# Antibody Fv edits against a Leptolyngbya HTH cro/C1-type domain

A phenylalanine flanked by glycines, in a loop between helices, marked the site on the target, an HTH cro/C1-type domain-containing protein from Leptolyngbya. All structures were computed models of the complex, and the binding outcomes were predicted from them rather than measured.

Target sequence: MKTSQEVAVKLTIEDIRYARHIDLAALTGFGASDFAAWTKSRGLSERSLNVLAEQLGMEKTDLLKGLELRRQDAALARKVQERIKQLIATEPEKAAS

Starting Fv: VH: QVQLQQSGADLVRPGASVKLSCTASGFTISNRFLHWVKQRPEQGLEWIGRIYPSYSYTKYAPKFQDKATLTADTSSNTAYLQLSSLTSEDTAVYYCGRWSPGPSWGQGTTLTVSS VL: DIVMTQSQKLMSTSVGDRVSITCKASQIVDEAVAWYQQKPGQSPKPLIYLASNRYTGVPDRFTGSGSGTDFTLTINNVQSDDLADYFCLQSYDSPMTFGAGTKLELK

Modelled complex:
Amino acid sequence: MKTSQEVAVKLTIEDIRYARHIDLAALTGFGASDFAAWTKSRGLSERSLNVLAEQLGMEKTDLLKGLELRRQDAALARKVQERIKQLIATEPEKAAS
Amino acid sequence: QVQLQQSGADLVRPGASVKLSCTASGFTISNRFLHWVKQRPEQGLEWIGRIYPSYSYTKYAPKFQDKATLTADTSSNTAYLQLSSLTSEDTAVYYCGRWSPGPSWGQGTTLTVSS
Amino acid sequence: DIVMTQSQKLMSTSVGDRVSITCKASQIVDEAVAWYQQKPGQSPKPLIYLASNRYTGVPDRFTGSGSGTDFTLTINNVQSDDLADYFCLQSYDSPMTFGAGTKLELK
């Protein structure tokens, strides 16, 4: 006899940290713009946090940790990009003193 | 198997209210977004809104903010779309759906608003 | 609201042809576009998610492409079973919005 069984969604801190925001949006039903905003800031409402944590099978504290690491990664990437852009534009003997 | 069973066709008078139902089997609605969509033959598909039943967390398209109310009863695994102050513009087929994970649409409910 | 424009309301084709159905977003929506097929009297059937990924059970003659604002559903080797309405949907931002649809019919 064949039975249907819904597979439980359960993500980890690392899944939140590294997933693309459009993939998380597609999984959860939130808009991609919501995840983009949450990567930039801590504007996540309590109700949105509750919904996300329940959908993703995560403790709220783990979800918040994943989002914080995600924000830190984005900030680091911006710093690296700026540093490399400056190096590309600068020759050692042409650099302003 | 995931299935959404919607209530039967309804004929109502202008000015009344109606409550359309959508009962899920194969999954529990409490922790999933359920979406509602309106379809008219010449107007295409319009997203009405969505509900996350556990927290009664709703979002509506602005066009439907004052027309539609989304509710759910988790004990009966049923979502509801209530439409108020009905006019002929509300004559349509209404769908409910779970779009993620694994999309499933209900069969639709035809609502006719006629004097 | 993000407007999804399907400029072709009706397309006539023959079995075996290649058909491309287009959808243009009024602003950047990345890859947050899905495609649906609908036959008369039926609910929409999901075909494509995230612009280019087929749902399980969708024939590989259906391909989706695009990113940003311009999206295309291509049907290779059209079959009579493919005669239907086709809709795009953006899920980038609320309210989620559909294109007006493209009807595919036989010549």

Binder residues are labelled HC (heavy chain) or LC (light chain), and unlabelled residues belong to the target. Numbering is sequential along each chain. Each mutant was built on and compared with the best design so far, called the parent sequence.

## The loop around Phe30 and its flanking helices

In the HC Arg32Lys/Ser54Lys mutant, the predicted interaction with the target was preserved. In CDR-H2, HC Lys54 replaced the serine's hydrogen bond to Glu54 with packing and a salt bridge, while HC Lys32 lost the arginine's marginal contact with Glu6. The new charge pair brought no evident net benefit, and the parent sequence was retained.

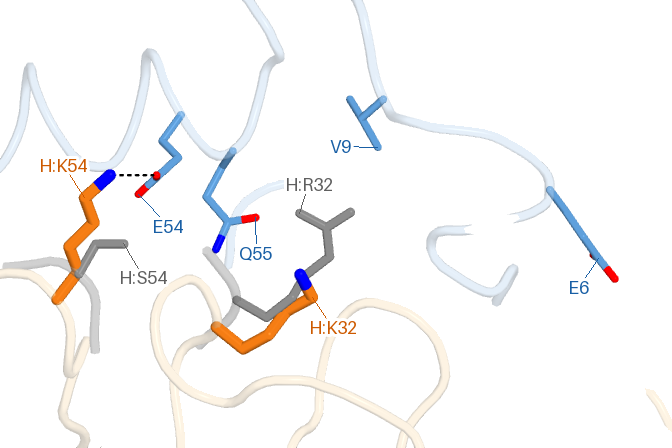
HC Ser54Lys/Arg32Lys, with old side chains in gray, new ones in orange, and target Glu6, Val9, Glu54 and Gln55 in blue. Throughout, dashed lines are the polar contacts of just the one model drawn; only those that persist from model to model count as bonds in the text.

For LC Asp30Val/Ser91Leu/Asp93Tyr, binding was expected to be on par with that of the parent sequence. LC Val30 rested against Ile22, LC Leu91 formed a backbone hydrogen bond with Ala32, and LC Tyr93 stayed against Ser33 without the aspartate's hydrogen bond. This edge seemed to tolerate more hydrophobic residues, but the edits were not kept.

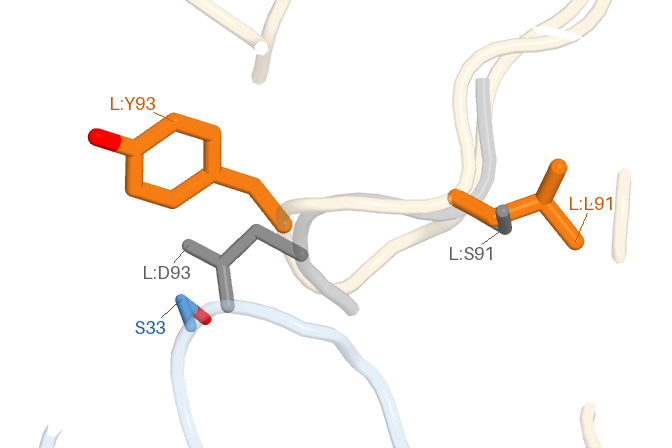
LC Ser91Leu/Asp93Tyr beside target Ser33.

With HC Tyr57Gly and LC Ser91Glu/Tyr92His, binding was predicted to deteriorate. HC Tyr57 had lain against Phe30, Arg47 and Val51 and hydrogen-bonded to Ser48, and glycine kept none of this. LC His92 preserved the tyrosine's contacts and LC Glu91 added a backbone bond to Ala32, so the missing HC side chain was the likeliest cause.

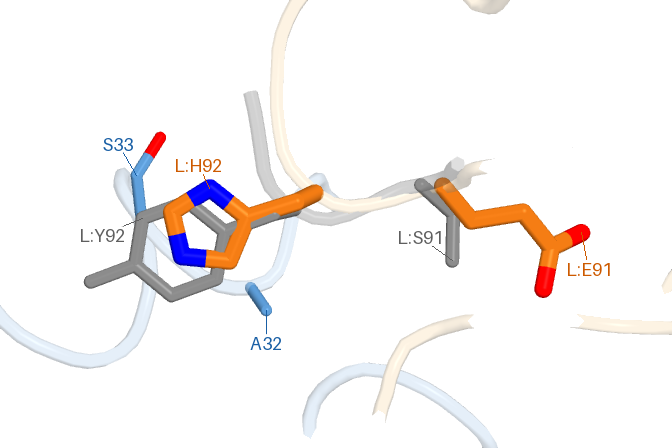
LC Tyr92His/Ser91Glu with target Ala32 and Ser33.

The computed outcome for HC Phe33Leu with LC Tyr92Phe was a wash, and neither edit was adopted. In CDR-H1, HC Leu33 still met Gly29 and Phe30 but no longer reached Thr28 or Val51. LC Phe92 reproduced the tyrosine's packing and backbone bonds at Ala32 and Ser33, suggesting that the hydroxyl was dispensable.

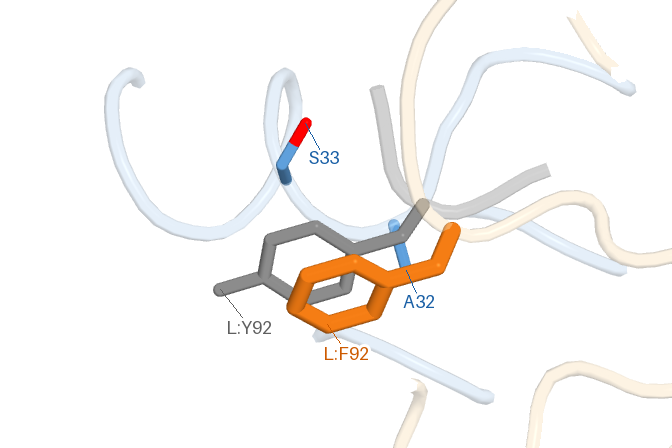
LC Tyr92Phe with target Ala32 and Ser33.

Versus the parent sequence, HC Phe33Tyr/Ser54Gly with LC Asp30Tyr was predicted to be the weaker binder. HC Tyr33 matched the phenylalanine's contacts, and LC Tyr30 only grazed Ile22. HC Gly54 lost the hydrogen bond to Glu54, and nearby HC Tyr55 and HC Tyr57 shed contacts too, perhaps because glycine loosened CDR-H2.

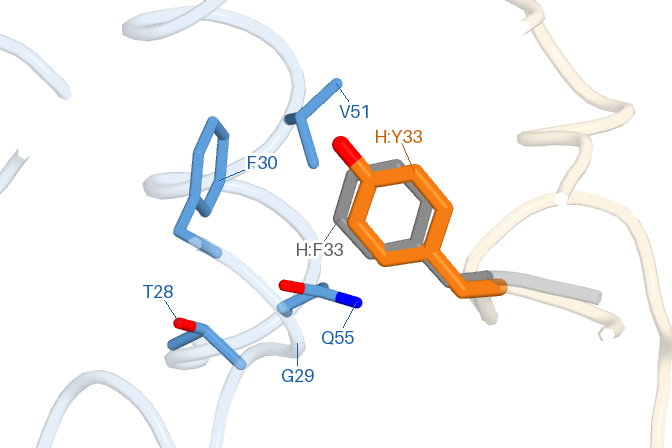
HC Phe33Tyr among target Thr28, Gly29, Phe30, Val51 and Gln55.

In the HC Phe33Leu/Tyr52His/Tyr57Phe/Ser100His mutant, the modelled interaction was greatly weakened. HC Tyr52 had covered Val51, Glu54 and Gln55, and HC Ser100 had hydrogen-bonded to the backbone of Ala26 and Leu27. The mutant could not be placed reliably on the target, so its contacts offered no explanation.

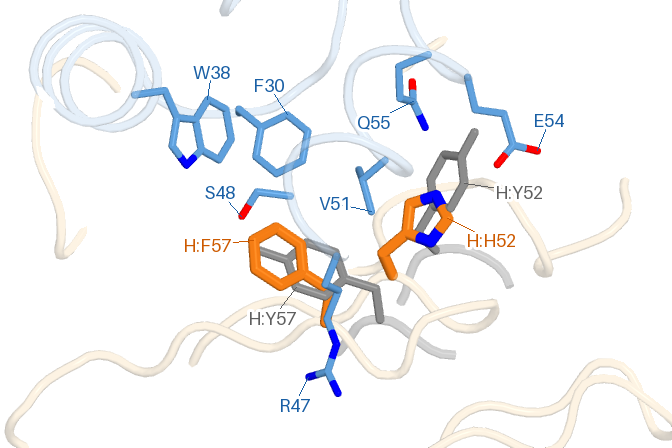
HC Tyr57Phe/Tyr52His with target Phe30, Arg47, Val51 and Glu54.

For HC Phe27Ala/Ser54Thr/Tyr57Leu with LC Tyr92Val, expected binding matched that of the parent sequence, which stayed in place. HC Leu57 kept only the packing against Arg47, and HC Thr54 and LC Val92 made just glancing contacts. Closer contacts with Glu6, from HC Ala27, and with Glu54, from HC Tyr55, may have compensated.

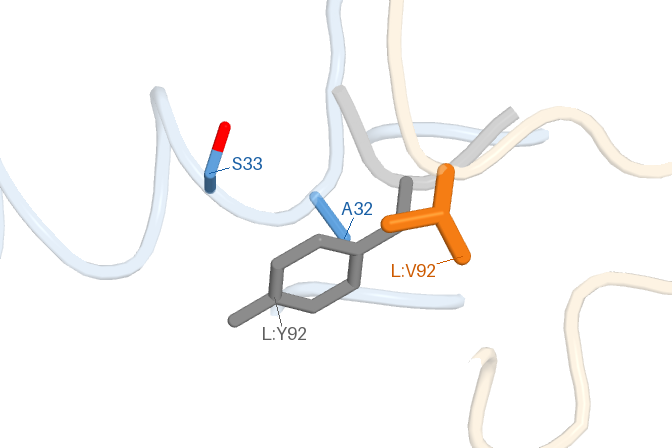
LC Tyr92Val beside target Ala32 and Ser33.

With HC Phe33Trp/Tyr57Asp and LC Asp93Ser, predicted binding declined. HC Trp33 kept most of the old packing and hydrogen-bonded to the Thr28 backbone. However, HC Asp57 gave up Phe30 and Val51 without pairing with Arg47, and LC Ser93 lost the hydrogen bond to Ser33. A short, charged side chain was probably a poor match for that hydrophobic patch.

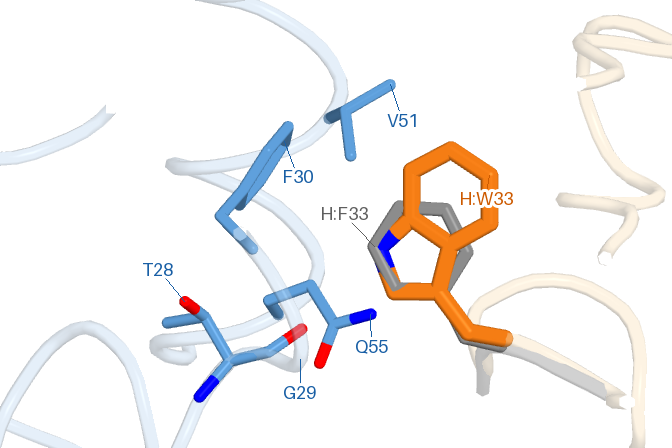
HC Phe33Trp among target Thr28, Gly29, Phe30, Val51 and Gln55.

The predicted outcome for HC Phe33Val/Tyr57Leu was a gain, and this mutant became the parent sequence. The Fv shifted on the target, with HC Val33 against Gly29 and Phe30, and HC Leu57 against Phe30, Trp38 and Val51. HC His35 took over from HC Arg50 in bonding to the Gly29 backbone, while the arginine gained packing on Phe30 and a salt bridge with Asp34. Smaller hydrophobic residues may have let the target loop settle differently. Since HC Leu57 had also appeared in a neutral mutant, the combination probably mattered.

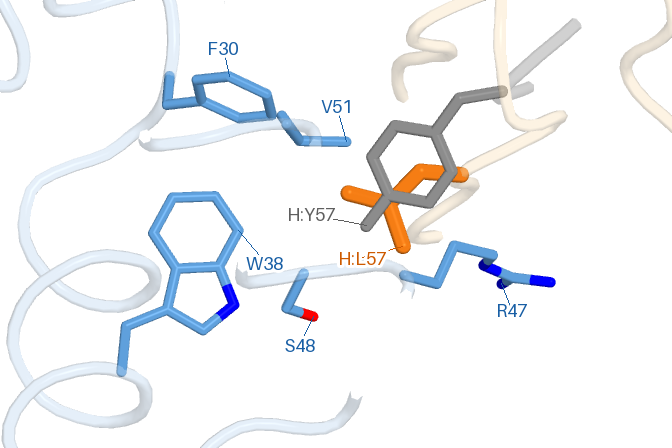
HC Tyr57Leu with target Phe30, Trp38, Arg47, Ser48 and Val51.

## The Glu54 helix and neighbouring surfaces

Versus the parent sequence, HC Tyr55Gln/Pro101Asn/Gly102Ile was predicted to be the stronger binder and was carried forward. HC Gln55 kept the packing on Asn50 and Val51 and hydrogen-bonded to Glu54 and, through its backbone, to Arg47. In CDR-H3, where neither replaced residue had made lasting contact, HC Asn101 brushed Ala26 and Leu27 and HC Ile102 reached Glu6. Together these changes apparently outweighed the loss of the bonds from HC Ser100 to the target backbone.

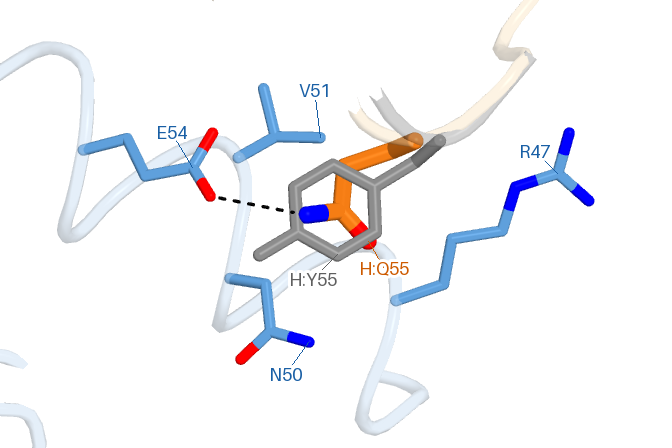
HC Tyr55Gln with target Arg47, Asn50, Val51 and Glu54.

In the mutant combining HC Tyr52Phe with LC Met96Phe, the computed interaction was strengthened, and both edits were kept. HC Phe52 lost the hydrogen bonds to Glu54 and Gln55 but still covered those residues, Phe30 and Val51. LC Phe96 lay against Gly31, which methionine had only skimmed. Glycine leaves the backbone open to a flat ring, which may have helped, although neither edit was tested alone.

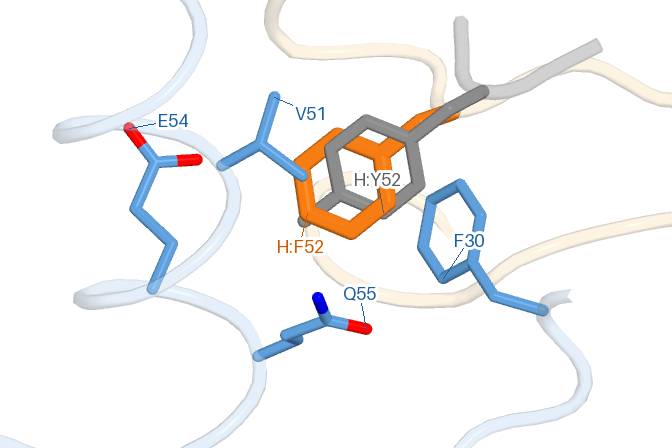
HC Tyr52Phe with target Phe30, Val51, Glu54 and Gln55.

For HC Arg50Tyr with LC Asp93Leu, binding was expected to be weaker than that of the parent sequence. HC Tyr50 still touched Phe30 but replaced the salt bridge to Asp34 with packing and a hydrogen bond. LC Leu93 lost the aspartate's hydrogen bond to Ser33. Either change could have left this polar stretch of the target less well matched.

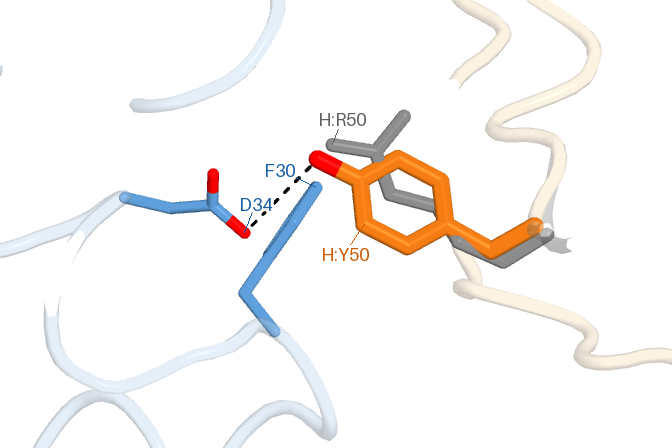
HC Arg50Tyr beside target Phe30 and Asp34.

With HC Phe52Leu and LC Leu50Phe, binding was predicted to deteriorate sharply. The edits removed the ring spanning Phe30 and the Glu54 helix, and added bulk where LC Leu50 had met Ile22, Asp23 and Ala26. No dependable model of the complex emerged, leaving the cause unresolved.

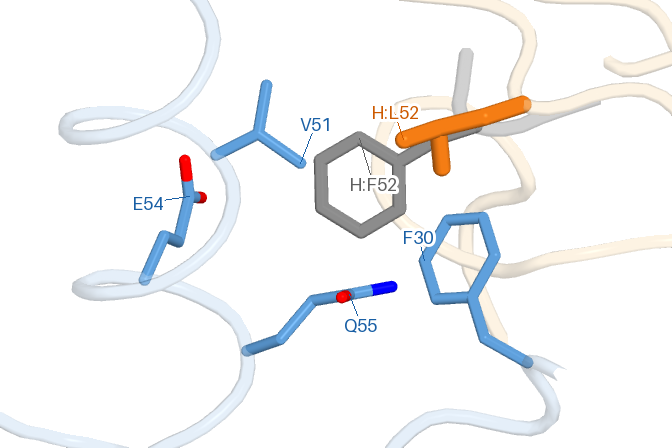
HC Phe52Leu with target Phe30, Val51, Glu54 and Gln55.

## The N-terminal segment and the rim of the site

The modelled outcome for HC Phe27Tyr/Trp99Phe/Ser100Asn with LC Leu50Lys was a gain, making it the parent sequence. In CDR-L2, LC Lys50 stayed against Ile22 and formed a salt bridge with Asp23, despite lying near the like-charged Arg20. Lysine plausibly suited this spot by offering both a hydrocarbon stem and a charged tip. The edited HC residues largely kept their contacts, while HC Gln55 gained a hydrogen bond to Asn50 and HC Asn101 exchanged its backbone bond with Leu27 for one with Ala26. No single edit could be credited.

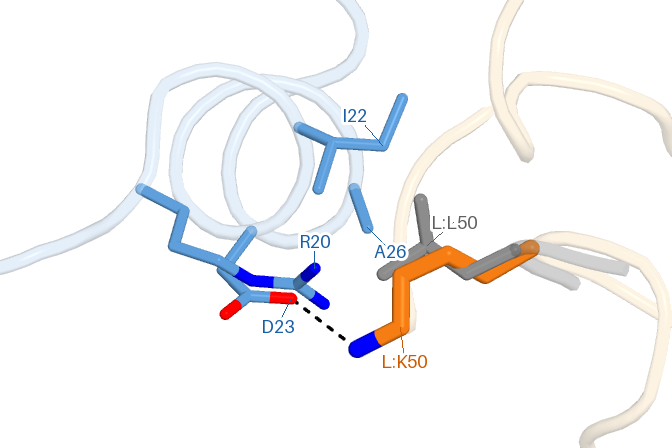
LC Leu50Lys with target Arg20, Ile22, Asp23 and Ala26.

Versus the parent sequence, HC Tyr27Asp/Gln55Tyr with LC Lys50Arg was predicted to be a much weaker binder. HC Asp27 put a negative charge beside Glu6, where tyrosine had packed, and HC Gln1 and HC Val2 lost contacts with the target's N-terminal segment. LC Arg50 kept the Asp23 salt bridge. Repulsion at Glu6 was a plausible cause, though HC Tyr55 also lacked the hydrogen bond to Asn50.

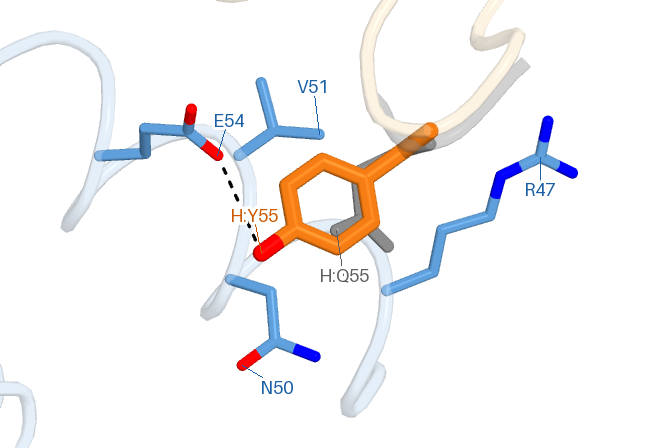
HC Gln55Tyr with target Arg47, Asn50, Val51 and Glu54.

In the HC Ser54Gly/Asn101Ser mutant, the predicted interaction was severely weakened. HC Ser101 kept the backbone bond with Ala26 but no longer rested on Leu27. HC Gly54 again lost the bond to Glu54, and HC Gln55 lost its bond to Asn50. A more flexible CDR-H2 may have contributed, but these modest changes did not fully explain so large a drop.

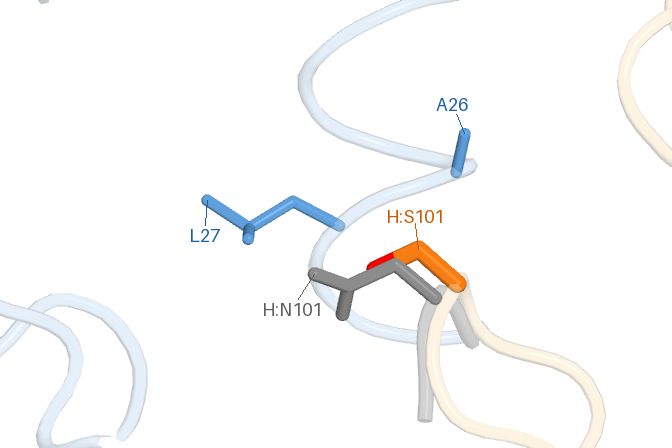
HC Asn101Ser beside target Ala26 and Leu27.

For HC Ile102Pro with LC Asp30Glu, binding was expected to be far weaker than that of the parent sequence. HC Ile102 had lain along Ser4 to Val7, whereas proline reached only Ser4 and Gln5. Adjacent HC Asn101 lost its backbone bond with Ala26, suggesting that proline distorted CDR-H3. A new hydrogen bond from LC Glu30 to His21 evidently did not compensate.

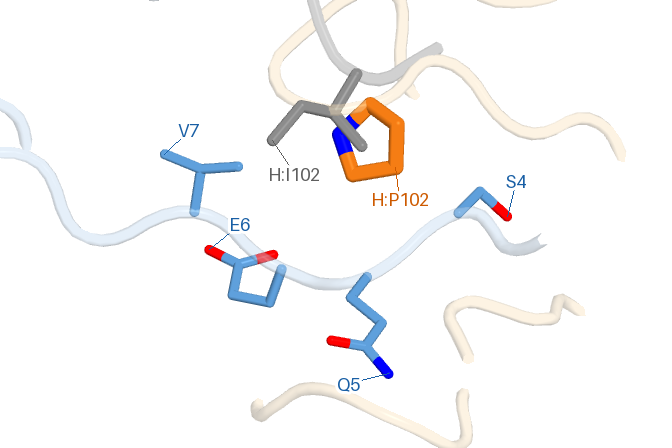
HC Ile102Pro with target Ser4, Gln5, Glu6 and Val7.

With HC Phe52Asn and LC Tyr92Gly/Asp93Arg, computed binding fell steeply. HC Asn52 retained Gln55 but lost Phe30, Val51 and Glu54. The edited LC residues gave up their hydrogen bonds at Ala32 and Ser33, and the Fv moved on the target. Loss of support from both chains around the Phe30 loop was a likely reason.

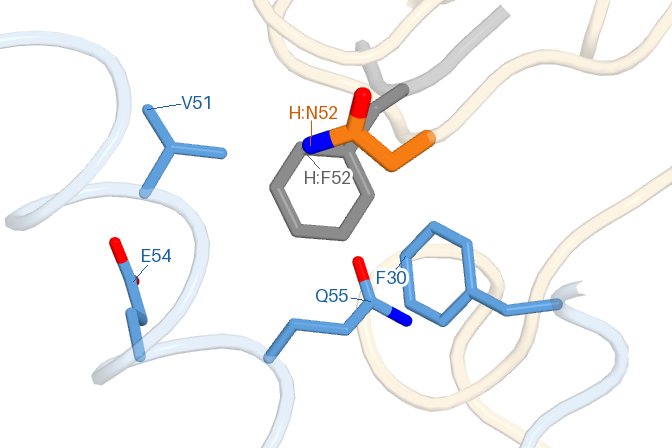
HC Phe52Asn with target Phe30, Val51, Glu54 and Gln55.

## The whole interface

The best design carried HC Phe27Tyr/Phe33Val/Tyr52Phe/Tyr55Gln/Tyr57Leu/Trp99Phe/Ser100Asn/Pro101Asn/Gly102Ile and LC Leu50Lys/Met96Phe. It was predicted to bind far better than the starting Fv, and its interface was modelled with confidence.

Final Fv: VH: QVQLQQSGADLVRPGASVKLSCTASGYTISNRVLHWVKQRPEQGLEWIGRIFPSQSLTKYAPKFQDKATLTADTSSNTAYLQLSSLTSEDTAVYYCGRFNNIPSWGQGTTLTVSS VL: DIVMTQSQKLMSTSVGDRVSITCKASQIVDEAVAWYQQKPGQSPKPLIYKASNRYTGVPDRFTGSGSGTDFTLTINNVQSDDLADYFCLQSYDSPFTFGAGTKLELK

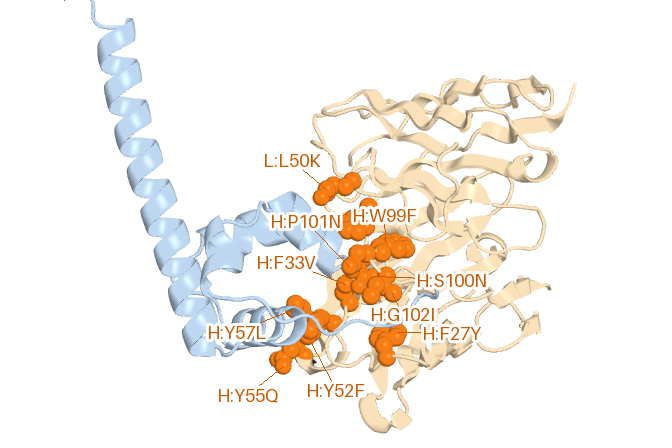
The whole final complex, with the target in pale blue, the binder in pale orange and side chains that differ from the start as orange spheres.

The predictions favored a hydrophobic cradle around Phe30 and Val51, with phenylalanine at HC position 52, compact valine and leucine at HC positions 33 and 57, and LC Phe96 against Gly31. Around it they favored complementary charges: HC Arg50 for Asp34, LC Lys50 for Asp23, and the retained HC Arg32 and HC Arg98 for Glu6. HC Ser54 and HC Gln55 supplied hydrogen bonds to the Glu54 helix, HC Asn101 met Ala26 and Leu27, and HC Ile102 lined the N-terminal segment. LC positions 91 to 93 held Ala32 and Ser33 largely through the backbone and accepted several side chains.

The predictions disfavored mutants with glycine at HC position 54 or 57, aspartate at HC position 27 or 57, proline at HC position 102, a residue larger than phenylalanine at HC position 33, or histidine, leucine or asparagine at HC position 52. Because every mutant combined edits, each of these preferences remained an inference.